# Edits to a nanobody against a helix-turn-helix regulator from Eubacteriales

## The starting design and its target

The target was a helix-turn-helix transcriptional regulator from Eubacteriales, possibly one domain of a longer protein. Proteins of this family typically bind DNA. The binder was a nanobody of 121 residues, which meets its target mainly through three loops, CDR1, CDR2 and CDR3. Both chains are numbered sequentially from the first residue shown.

Target sequence: MNVTYKKLWKLLIDKQITAADIRRATELSSCTMSKLRHDEPVSITVLLKVAAVLDCDISDMCEFEKSSVDR

Starting nanobody: DVQLQESGGGSVQAGGSLTLSCTASGLSFIGYKMGWYRQAPGKERELIATINFVRKINYKDSVQGRFIITRDNTGDNTKSTVTLQMNRLKPEDTAVYYCNTRRELTGVETWGQGTRVTVSS

A model of the two together, with the target as the first chain:
Amino acid sequence: MNVTYKKLWKLLIDKQITAADIRRATELSSCTMSKLRHDEPVSITVLLKVAAVLDCDISDMCEFEKSSVDR
Amino acid sequence: DVQLQESGGGSVQAGGSLTLSCTASGLSFIGYKMGWYRQAPGKERELIATINFVRKINYKDSVQGRFIITRDNTGDNTKSTVTLQMNRLKPEDTAVYYCNTRRELTGVETWGQGTRVTVSS
């Protein structure tokens, strides 16, 4: 079971918002932004910050998916 | 850092329309809510309408259906313009209208200087 942030990145594209914009608005570290880009788990606190800035719910930003290759 | 430039306002007869405009600049407005408040003489400042950068809107009930707020972000999101179209104006809409920005993450606000709107019966 893996997390994906595909929904987050699609939402940003639809709203014409860059990753740099989100980083500035949320004050997240570059390390945390890299985890979001590479579908790595982040703390719930990180997701709360992004949801507050985007005025959305966690379900709008991520979902769990079954791994077809466990790597 | 935030710079607000308001325009619009003035006097109009009851039933008329006015459009207020506010341009925020000076930094990135991703994650900022923008809106309009008003204050009539002897009354507390009240929220009229807000719009966040993803264009989610909230209106005060008394203006729902008469006022329309829109937001246009230009450049690389370093300039945001909000517009309040006020239709079917009533004398009770007479007030000084203030543009406001609020950073969602911190709650830090910036206020415009205010624009007077007078509605005559």

All structures and outcomes below are computer predictions; nothing here was measured in an assay.

The starting design did not sit on the target in any placement the modelling could trust, so its original contacts cannot be described. In each round, one or more replacements were made in the parent, the best design up to that point, and the variant was compared with it.

## Round 1: serine 28 to tyrosine

Position 28 lies in CDR1. The replacement of its small polar serine with tyrosine was computed to be neutral, and the parent was kept. In the variant's model, Tyr28 hydrogen-bonded to target Asp21 and lay against target Arg24. Tyrosine offers both a polar hydroxyl and a broad ring, which probably explains the two contacts, but they brought no predicted gain in this setting.

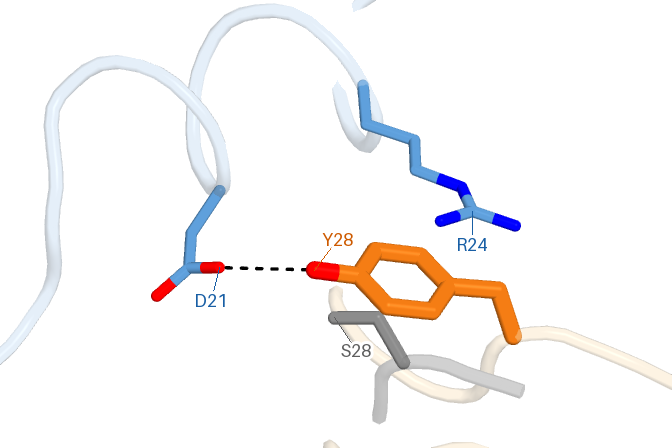
Close-up of serine 28 to tyrosine near target Asp21 and Arg24, with the old side chain in gray, the new one in orange and the target's residues in blue. Dashes in these pictures mark polar contacts in a single prediction; a bond that most other predictions lack is treated as absent in the text.

## Round 2: phenylalanine 53 to tryptophan

This CDR2 replacement exchanged one aromatic side chain for a larger one. It was computed to be neutral, so the parent stayed as it was. Neither residue could be placed reliably against the target. The contacts therefore give no reason for the result, and the extra ring surface had no visible effect.

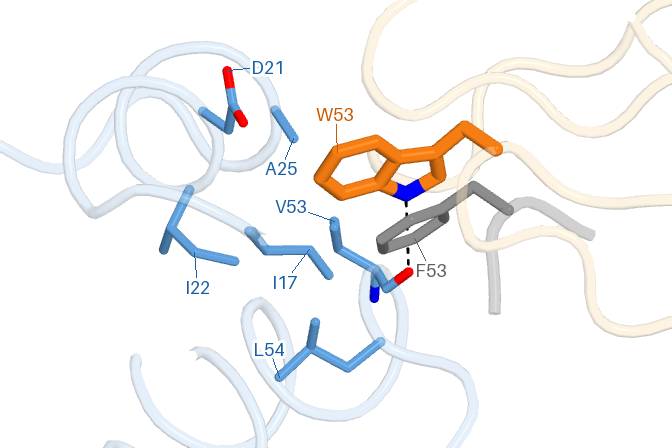
Close-up of phenylalanine 53 to tryptophan, with target Ile17, Asp21, Ile22, Ala25, Val53 and Leu54.

## Round 3: asparagine 52 to histidine

Also in CDR2, this replacement put a polar aromatic ring where there had been a compact amide. The change was computed to be neutral and was not carried forward. No dependable contact was modelled for either Asn52 or His52, so what the histidine might have done at the interface remains open.

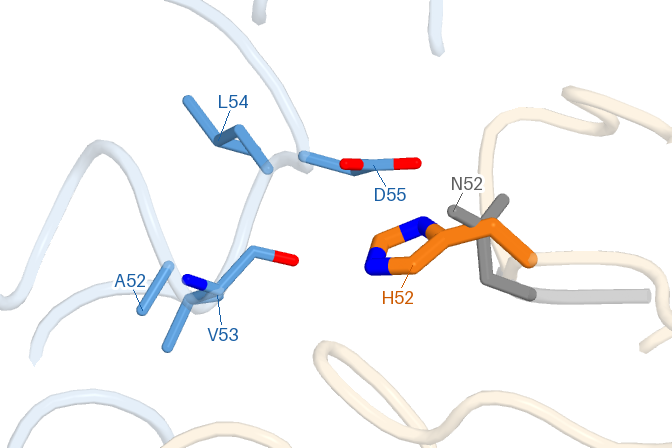
Close-up of asparagine 52 to histidine, with target Ala52, Val53, Leu54 and Asp55.

## Round 4: serine 28 to proline, arginine 103 to lysine and leucine 105 to glycine

One replacement fell in CDR1 and two in CDR3. Together they were computed to be unfavorable, and the parent was retained. None of the three positions had a trustworthy contact before or after. Lysine kept the positive charge at 103, whereas glycine removed the greasy side chain at 105. That loss may have contributed, but the round cannot separate the three effects.

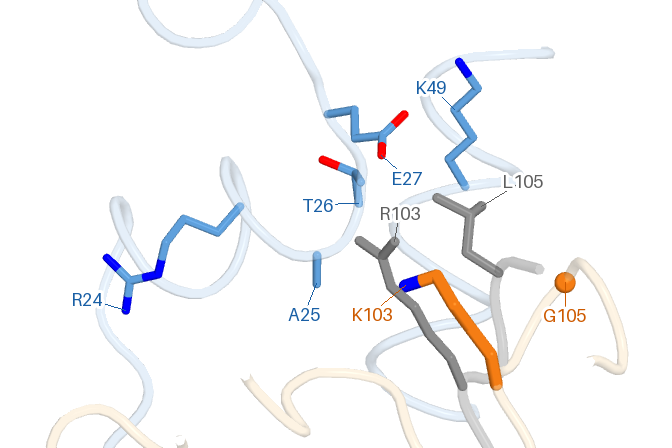
Close-up of arginine 103 to lysine and leucine 105 to glycine, with target Arg24, Ala25, Thr26, Glu27 and Lys49.

## Round 5: glutamate 104 to lysine

This replacement reversed the charge of a CDR3 residue. It was computed to be neutral, leaving the parent in place. The modelling gave no reliable location for either side chain on the target, so the result does not show whether position 104 prefers a negative or a positive charge.

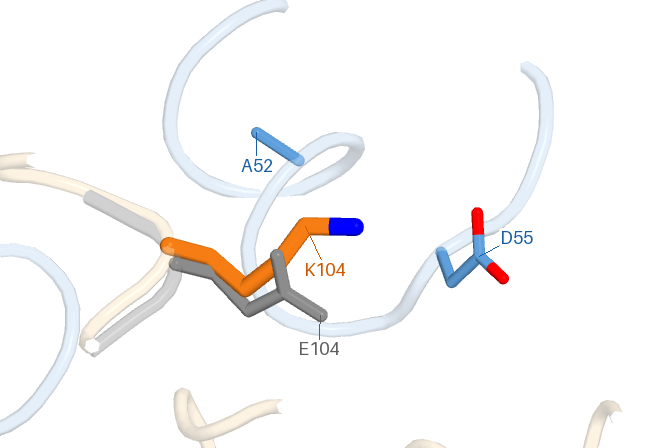
Close-up of glutamate 104 to lysine, with target Ala52 and Asp55.

## Round 6: valine 54 to tryptophan

Here a small aliphatic residue in CDR2 gave way to the largest aromatic one. The replacement was computed to be strongly favorable, and Trp54 entered the parent. Val54 had no dependable contact. Trp54 rested on target Lys15, Ile17 and Leu54, and its side chain hydrogen-bonded to the backbone of target Val53 and Leu54. The likely reason is that tryptophan combines a large nonpolar surface with a ring nitrogen able to hydrogen-bond, neither of which valine can match.

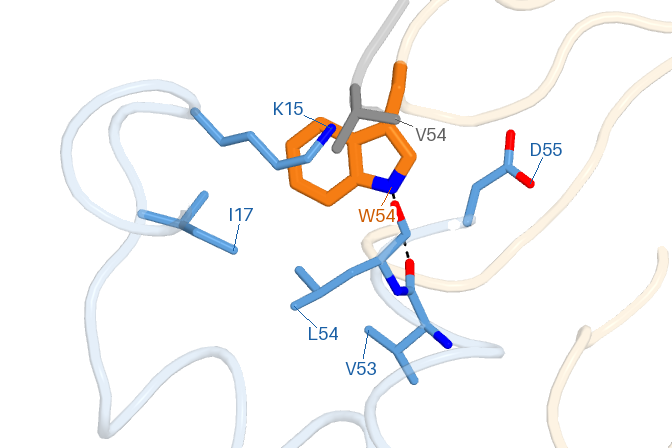
Close-up of valine 54 to tryptophan, with target Lys15, Ile17, Val53, Leu54 and Asp55.

## Round 7: serine 28 to tyrosine, in the Trp54 parent

The replacement from the first round was repeated on the new parent. It was again computed to be neutral, and Ser28 remained. That serine had made no lasting contact with the target. Tyr28 hydrogen-bonded to target Asp21 and lay against target Arg24 and Ala25, while the binder's Lys56 formed a salt bridge with target Asp55. These added contacts look suitable on paper, yet they do not explain why no gain was predicted.

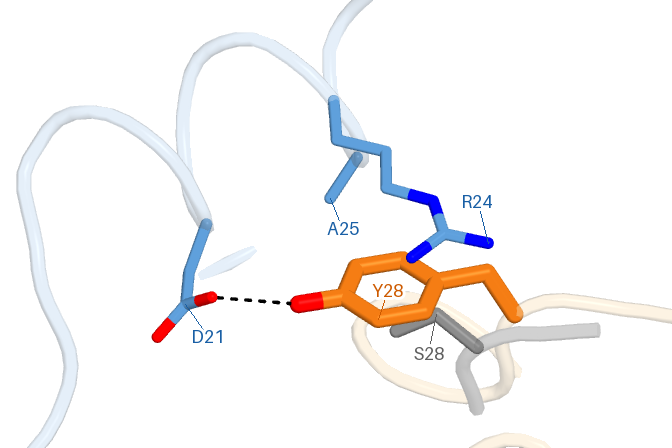
Close-up of serine 28 to tyrosine in the Trp54 parent, with target Asp21, Arg24 and Ala25.

## Round 8: serine 28 to tyrosine, glutamate 104 to proline and leucine 105 to phenylalanine

The CDR1 tyrosine was now combined with two CDR3 replacements. The set was computed to be favorable, and all three joined Trp54 in the parent. Tyr28 made the same contacts as in the previous round. At 104, glutamate had only grazed target Ala52, whereas Pro104 settled against target Ala52 and Val53. At 105, leucine had touched target Thr26 and Lys49; Phe105 instead covered target Leu48 and Lys49. Arg103 lost a hydrogen bond to the backbone of target Ala25.

An uncharged proline probably suits the nonpolar Ala52 and Val53 better than glutamate does. Since tyrosine 28 alone had been neutral, the gain seems to have needed at least one of the CDR3 changes, but the round does not show which.

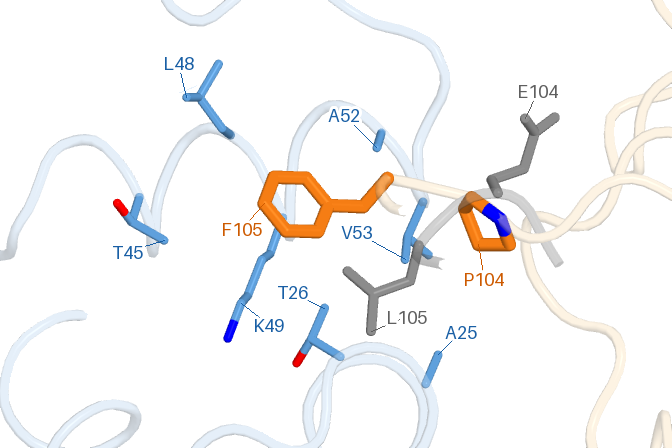
Close-up of glutamate 104 to proline and leucine 105 to phenylalanine, with target Ala25, Thr26, Thr45, Leu48, Lys49, Ala52 and Val53.

## Round 9: tyrosine 28 to serine, isoleucine 30 to alanine and glycine 31 to proline

All three replacements lay in CDR1. Together they were computed to be strongly unfavorable, so the parent was unchanged. In the parent, Tyr28 bonded to target Asp21 and lay against Arg24 and Ala25, Ile30 rested on target Asp21 and Ala25, and Gly31 came just within reach of target Ala52 and Val53. The variant no longer had a trustworthy placement. Losing side-chain bulk at both 28 and 30 probably weakened this edge of the interface, though the share of each replacement, proline 31 included, is unknown.

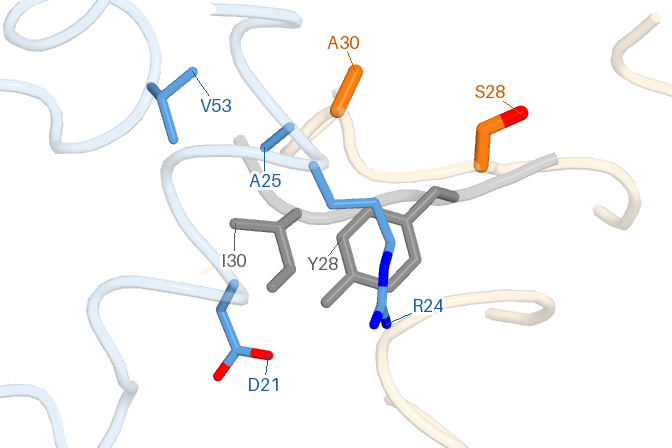
Close-up of tyrosine 28 to serine and isoleucine 30 to alanine, the variant laid onto the earlier design's pose, with target Asp21, Arg24, Ala25 and Val53.

## Round 10: isoleucine 30 to leucine

This CDR1 replacement kept the side chain's size and nonpolar character and altered only its branching. It was computed to be strongly favorable, and Leu30 was carried forward. Ile30 had rested on target Asp21 and Ala25. Leu30 kept both neighbors and also reached target Ile17 and Val53. Leucine's different shape probably let the same amount of hydrocarbon meet more of the target's nonpolar surface.

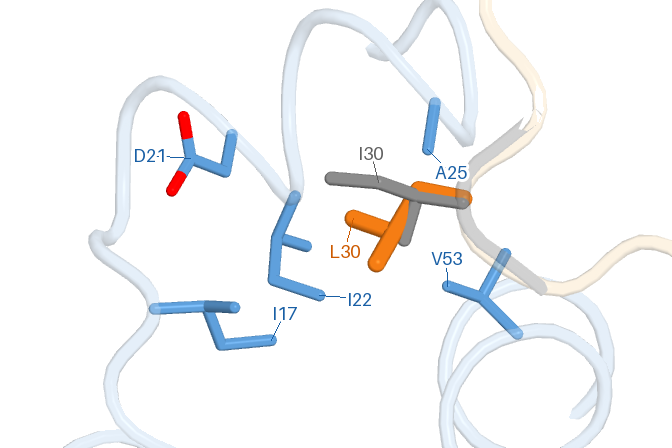
Close-up of isoleucine 30 to leucine, with target Ile17, Asp21, Ile22, Ala25 and Val53.

## Round 11: leucine 30 to isoleucine, tryptophan 54 to valine and phenylalanine 105 to leucine

These replacements returned one position in each loop to its starting residue. The combination was computed to be strongly unfavorable and was not adopted. In the parent, Leu30 touched target Ile17, Asp21, Ala25 and Val53; Trp54 held Lys15, Ile17, Val53 and Leu54; and Phe105 covered Leu48 and Lys49. None of these contacts could be placed dependably in the variant. Ile30 had been present in an earlier parent with a defined placement, so it is unlikely to account for the collapse by itself. The joint loss of two aromatic side chains is a plausible cause.

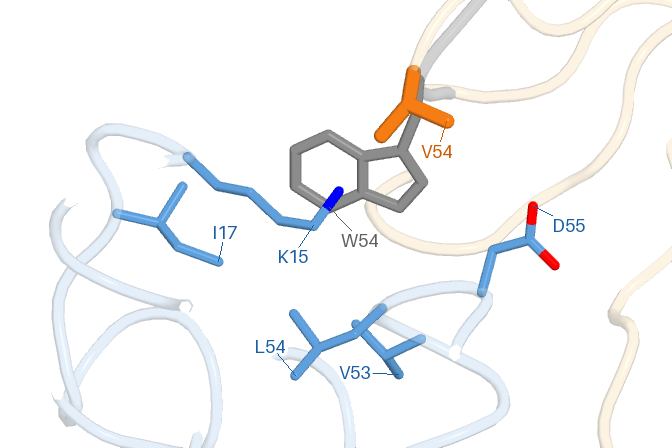
Close-up of tryptophan 54 to valine, the variant laid onto the earlier design's pose, with target Lys15, Ile17, Val53, Leu54 and Asp55.

## Round 12: glycine 31 to methionine

A long, flexible side chain was introduced in CDR1 where there had been none. This replacement was computed to be strongly unfavorable, and Gly31 was kept. Met31 did gain contacts, lying against target Ile17, Ala25 and Val53. Its neighbor Leu30, however, lost Ile17 and Val53. The bulkier residue appears to have displaced leucine from surface it already used well.

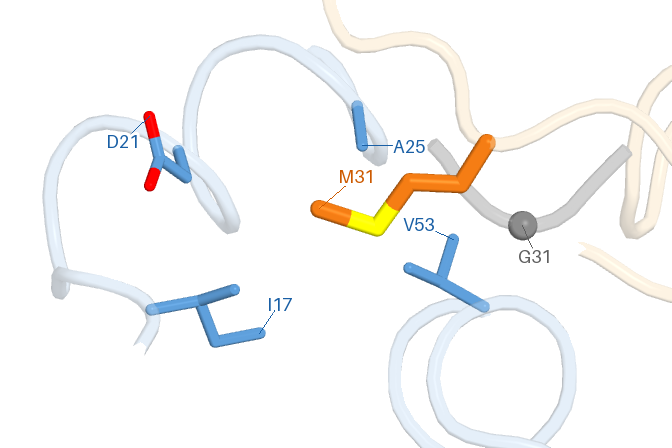
Close-up of glycine 31 to methionine, with target Ile17, Asp21, Ala25 and Val53.

## Round 13: tyrosine 28 to arginine

The CDR1 tyrosine was exchanged for a positively charged side chain. The result was computed to be strongly unfavorable, and Tyr28 remained in the parent. Tyr28 had hydrogen-bonded to target Asp21 and lain against target Arg24 and Ala25. Arg28 kept only the contact with Arg24, which brought two positive charges close together. Their repulsion is a likely reason for the loss.

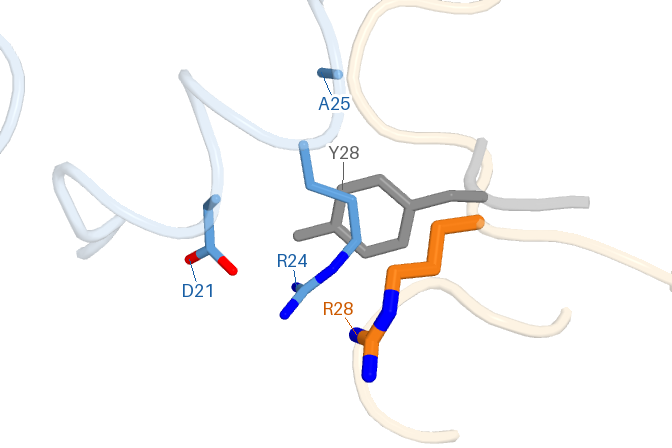
Close-up of tyrosine 28 to arginine, with target Asp21, Arg24 and Ala25.

## Round 14: tryptophan 54 to isoleucine

This CDR2 replacement kept a nonpolar side chain but removed the aromatic rings. It was computed to be strongly unfavorable, so Trp54 stayed. Ile54 still touched target Lys15, Ile17 and Leu54, and added Leu11, but the hydrogen bonds to the backbone of Val53 and Leu54 were gone; isoleucine's hydrocarbon side chain cannot make them.

The whole binder also shifted. Lys33 gained a salt bridge with target Asp55, Asn52 a hydrogen bond to the backbone of target Leu54, and Phe53 a contact with target Ile17. In exchange, Tyr28 lost Asp21 and Ala25, and Leu30 lost Ile17.

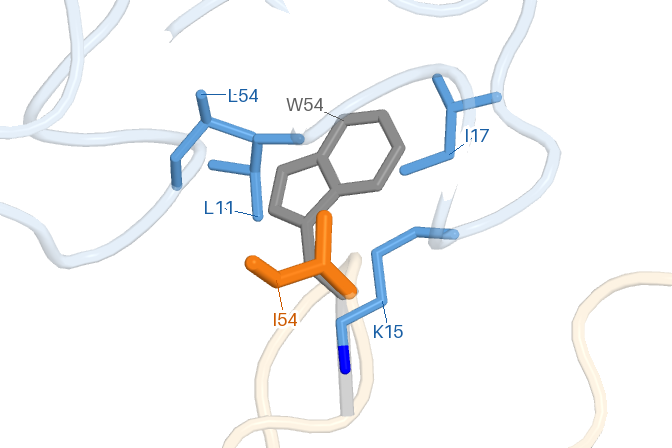
Close-up of tryptophan 54 to isoleucine, the old binder laid onto the new pose, with target Leu11, Lys15, Ile17 and Leu54.

## Round 15: leucine 30 to lysine, proline 104 to asparagine and phenylalanine 105 to tyrosine

One CDR1 and two CDR3 residues were made more polar. The set was computed to be strongly unfavorable, and the parent was preserved. Leu30 had touched target Ile17, Asp21, Ala25 and Val53, Pro104 had rested on Ala52 and Val53, and Phe105 on Leu48 and Lys49. The variant had no reliable placement. Charge and polarity probably fit poorly against this largely nonpolar surface, but the three effects cannot be separated.

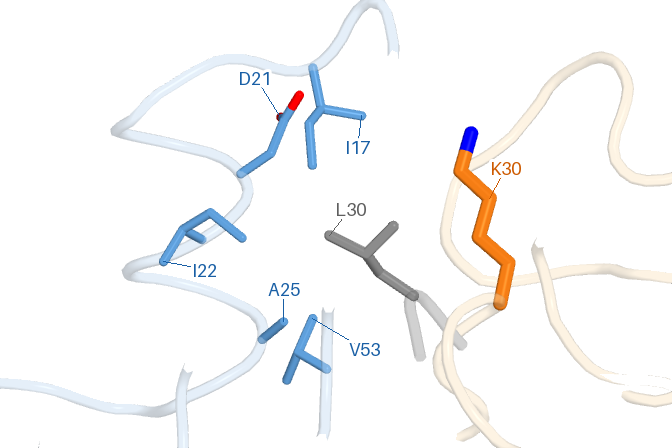
Close-up of leucine 30 to lysine, the variant laid onto the earlier design's pose, with target Ile17, Asp21, Ile22, Ala25 and Val53.

## Round 16: proline 104 to isoleucine

This replacement exchanged one nonpolar CDR3 residue for another with a longer side chain. It was computed to be strongly unfavorable, and Pro104 was retained. Ile104 kept target Ala52 but lost Val53. Nearby, Phe105 gave up Leu48 for Thr26, and Leu30 lost Ile17. Nonpolar character alone was evidently not enough here; the difference in shape may have disturbed the neighboring contacts.

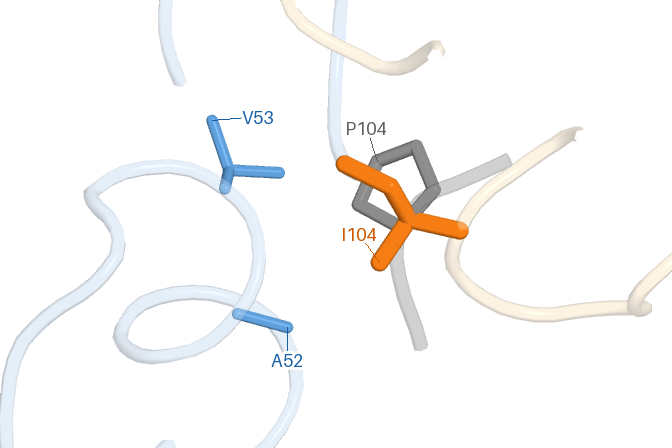
Close-up of proline 104 to isoleucine, with target Ala52 and Val53.

## Round 17: phenylalanine 105 to leucine

The final replacement restored the starting residue at this CDR3 position alone. It was computed to be strongly unfavorable, and Phe105 was kept. Leu105 lay against target Lys49 and Ala52 but no longer reached Leu48. The smaller, nonaromatic side chain probably covered this patch less well.

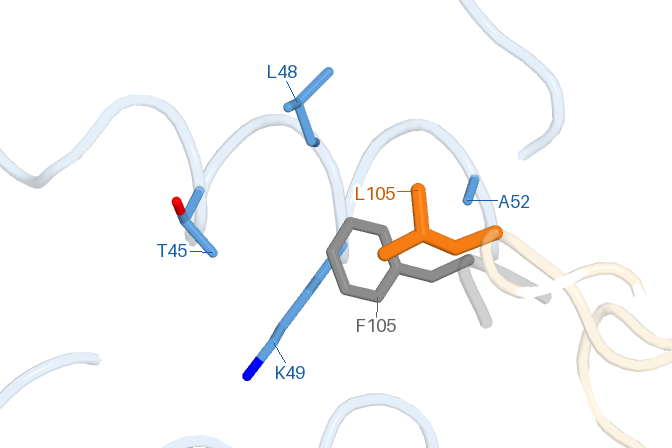
Close-up of phenylalanine 105 to leucine, with target Thr45, Leu48, Lys49 and Ala52.

## The best design

The best design was the parent established in round 10. It differed from the start by tyrosine 28, leucine 30, tryptophan 54, proline 104 and phenylalanine 105, and was computed to be strongly favorable relative to it. Its predicted placement was well defined. Besides the contacts already described, Asn52 hydrogen-bonded to target Asp55 and Arg103 formed a salt bridge with target Glu27.

Final nanobody: DVQLQESGGGSVQAGGSLTLSCTASGLYFLGYKMGWYRQAPGKERELIATINFWRKINYKDSVQGRFIITRDNTGDNTKSTVTLQMNRLKPEDTAVYYCNTRRPFTGVETWGQGTRVTVSS

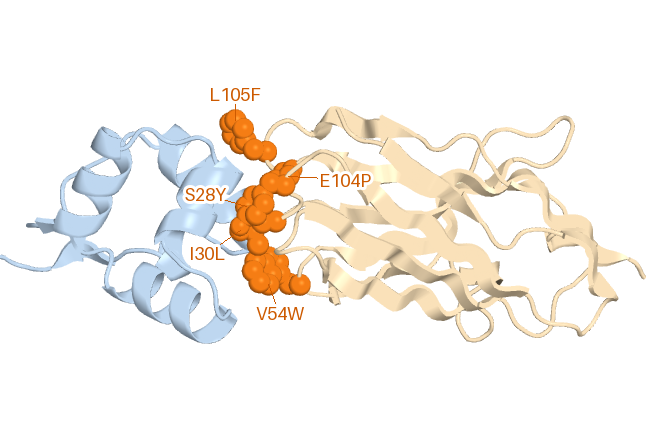
The whole final complex, with the target in pale blue, the binder in pale orange and the side chains that differ from the start as orange spheres.

## What this target wants from a binder

The predictions favor a mostly nonpolar interface with a few well-placed polar contacts. Position 54 carries the clearest preference: a large aromatic side chain that can also hydrogen-bond. Tryptophan met target Lys15, Ile17 and Leu54 while bonding to the backbone of Val53 and Leu54, and isoleucine, though nonpolar, was no substitute.

Position 30 favors leucine, which reached target Ile17, Ala25 and Val53 better than isoleucine did. Alanine and lysine appeared there only in unfavorable combinations, so their separate costs are unknown. Position 31 is best left as glycine, since methionine intruded on leucine 30's contacts.

In CDR3, position 105 favors phenylalanine over leucine against target Leu48 and Lys49; tyrosine was not tested alone. Position 104 favors proline over isoleucine beside target Ala52 and Val53, while the benefit of proline over glutamate was seen only alongside other changes.

Position 28 suits tyrosine, near target Asp21 and Arg24, but with less certainty. Tyrosine was neutral against serine whenever the two were compared alone, whereas arginine was clearly unfavorable in the later parent. A positive charge facing Arg24 is therefore best avoided. Asn52 and Arg103 appear to help through target Asp55 and Glu27, but neither was tested alone once the placement was defined.

More generally, a new contact did not guarantee a predicted gain. The predictions favor replacements that add contact while leaving neighboring side chains where they are.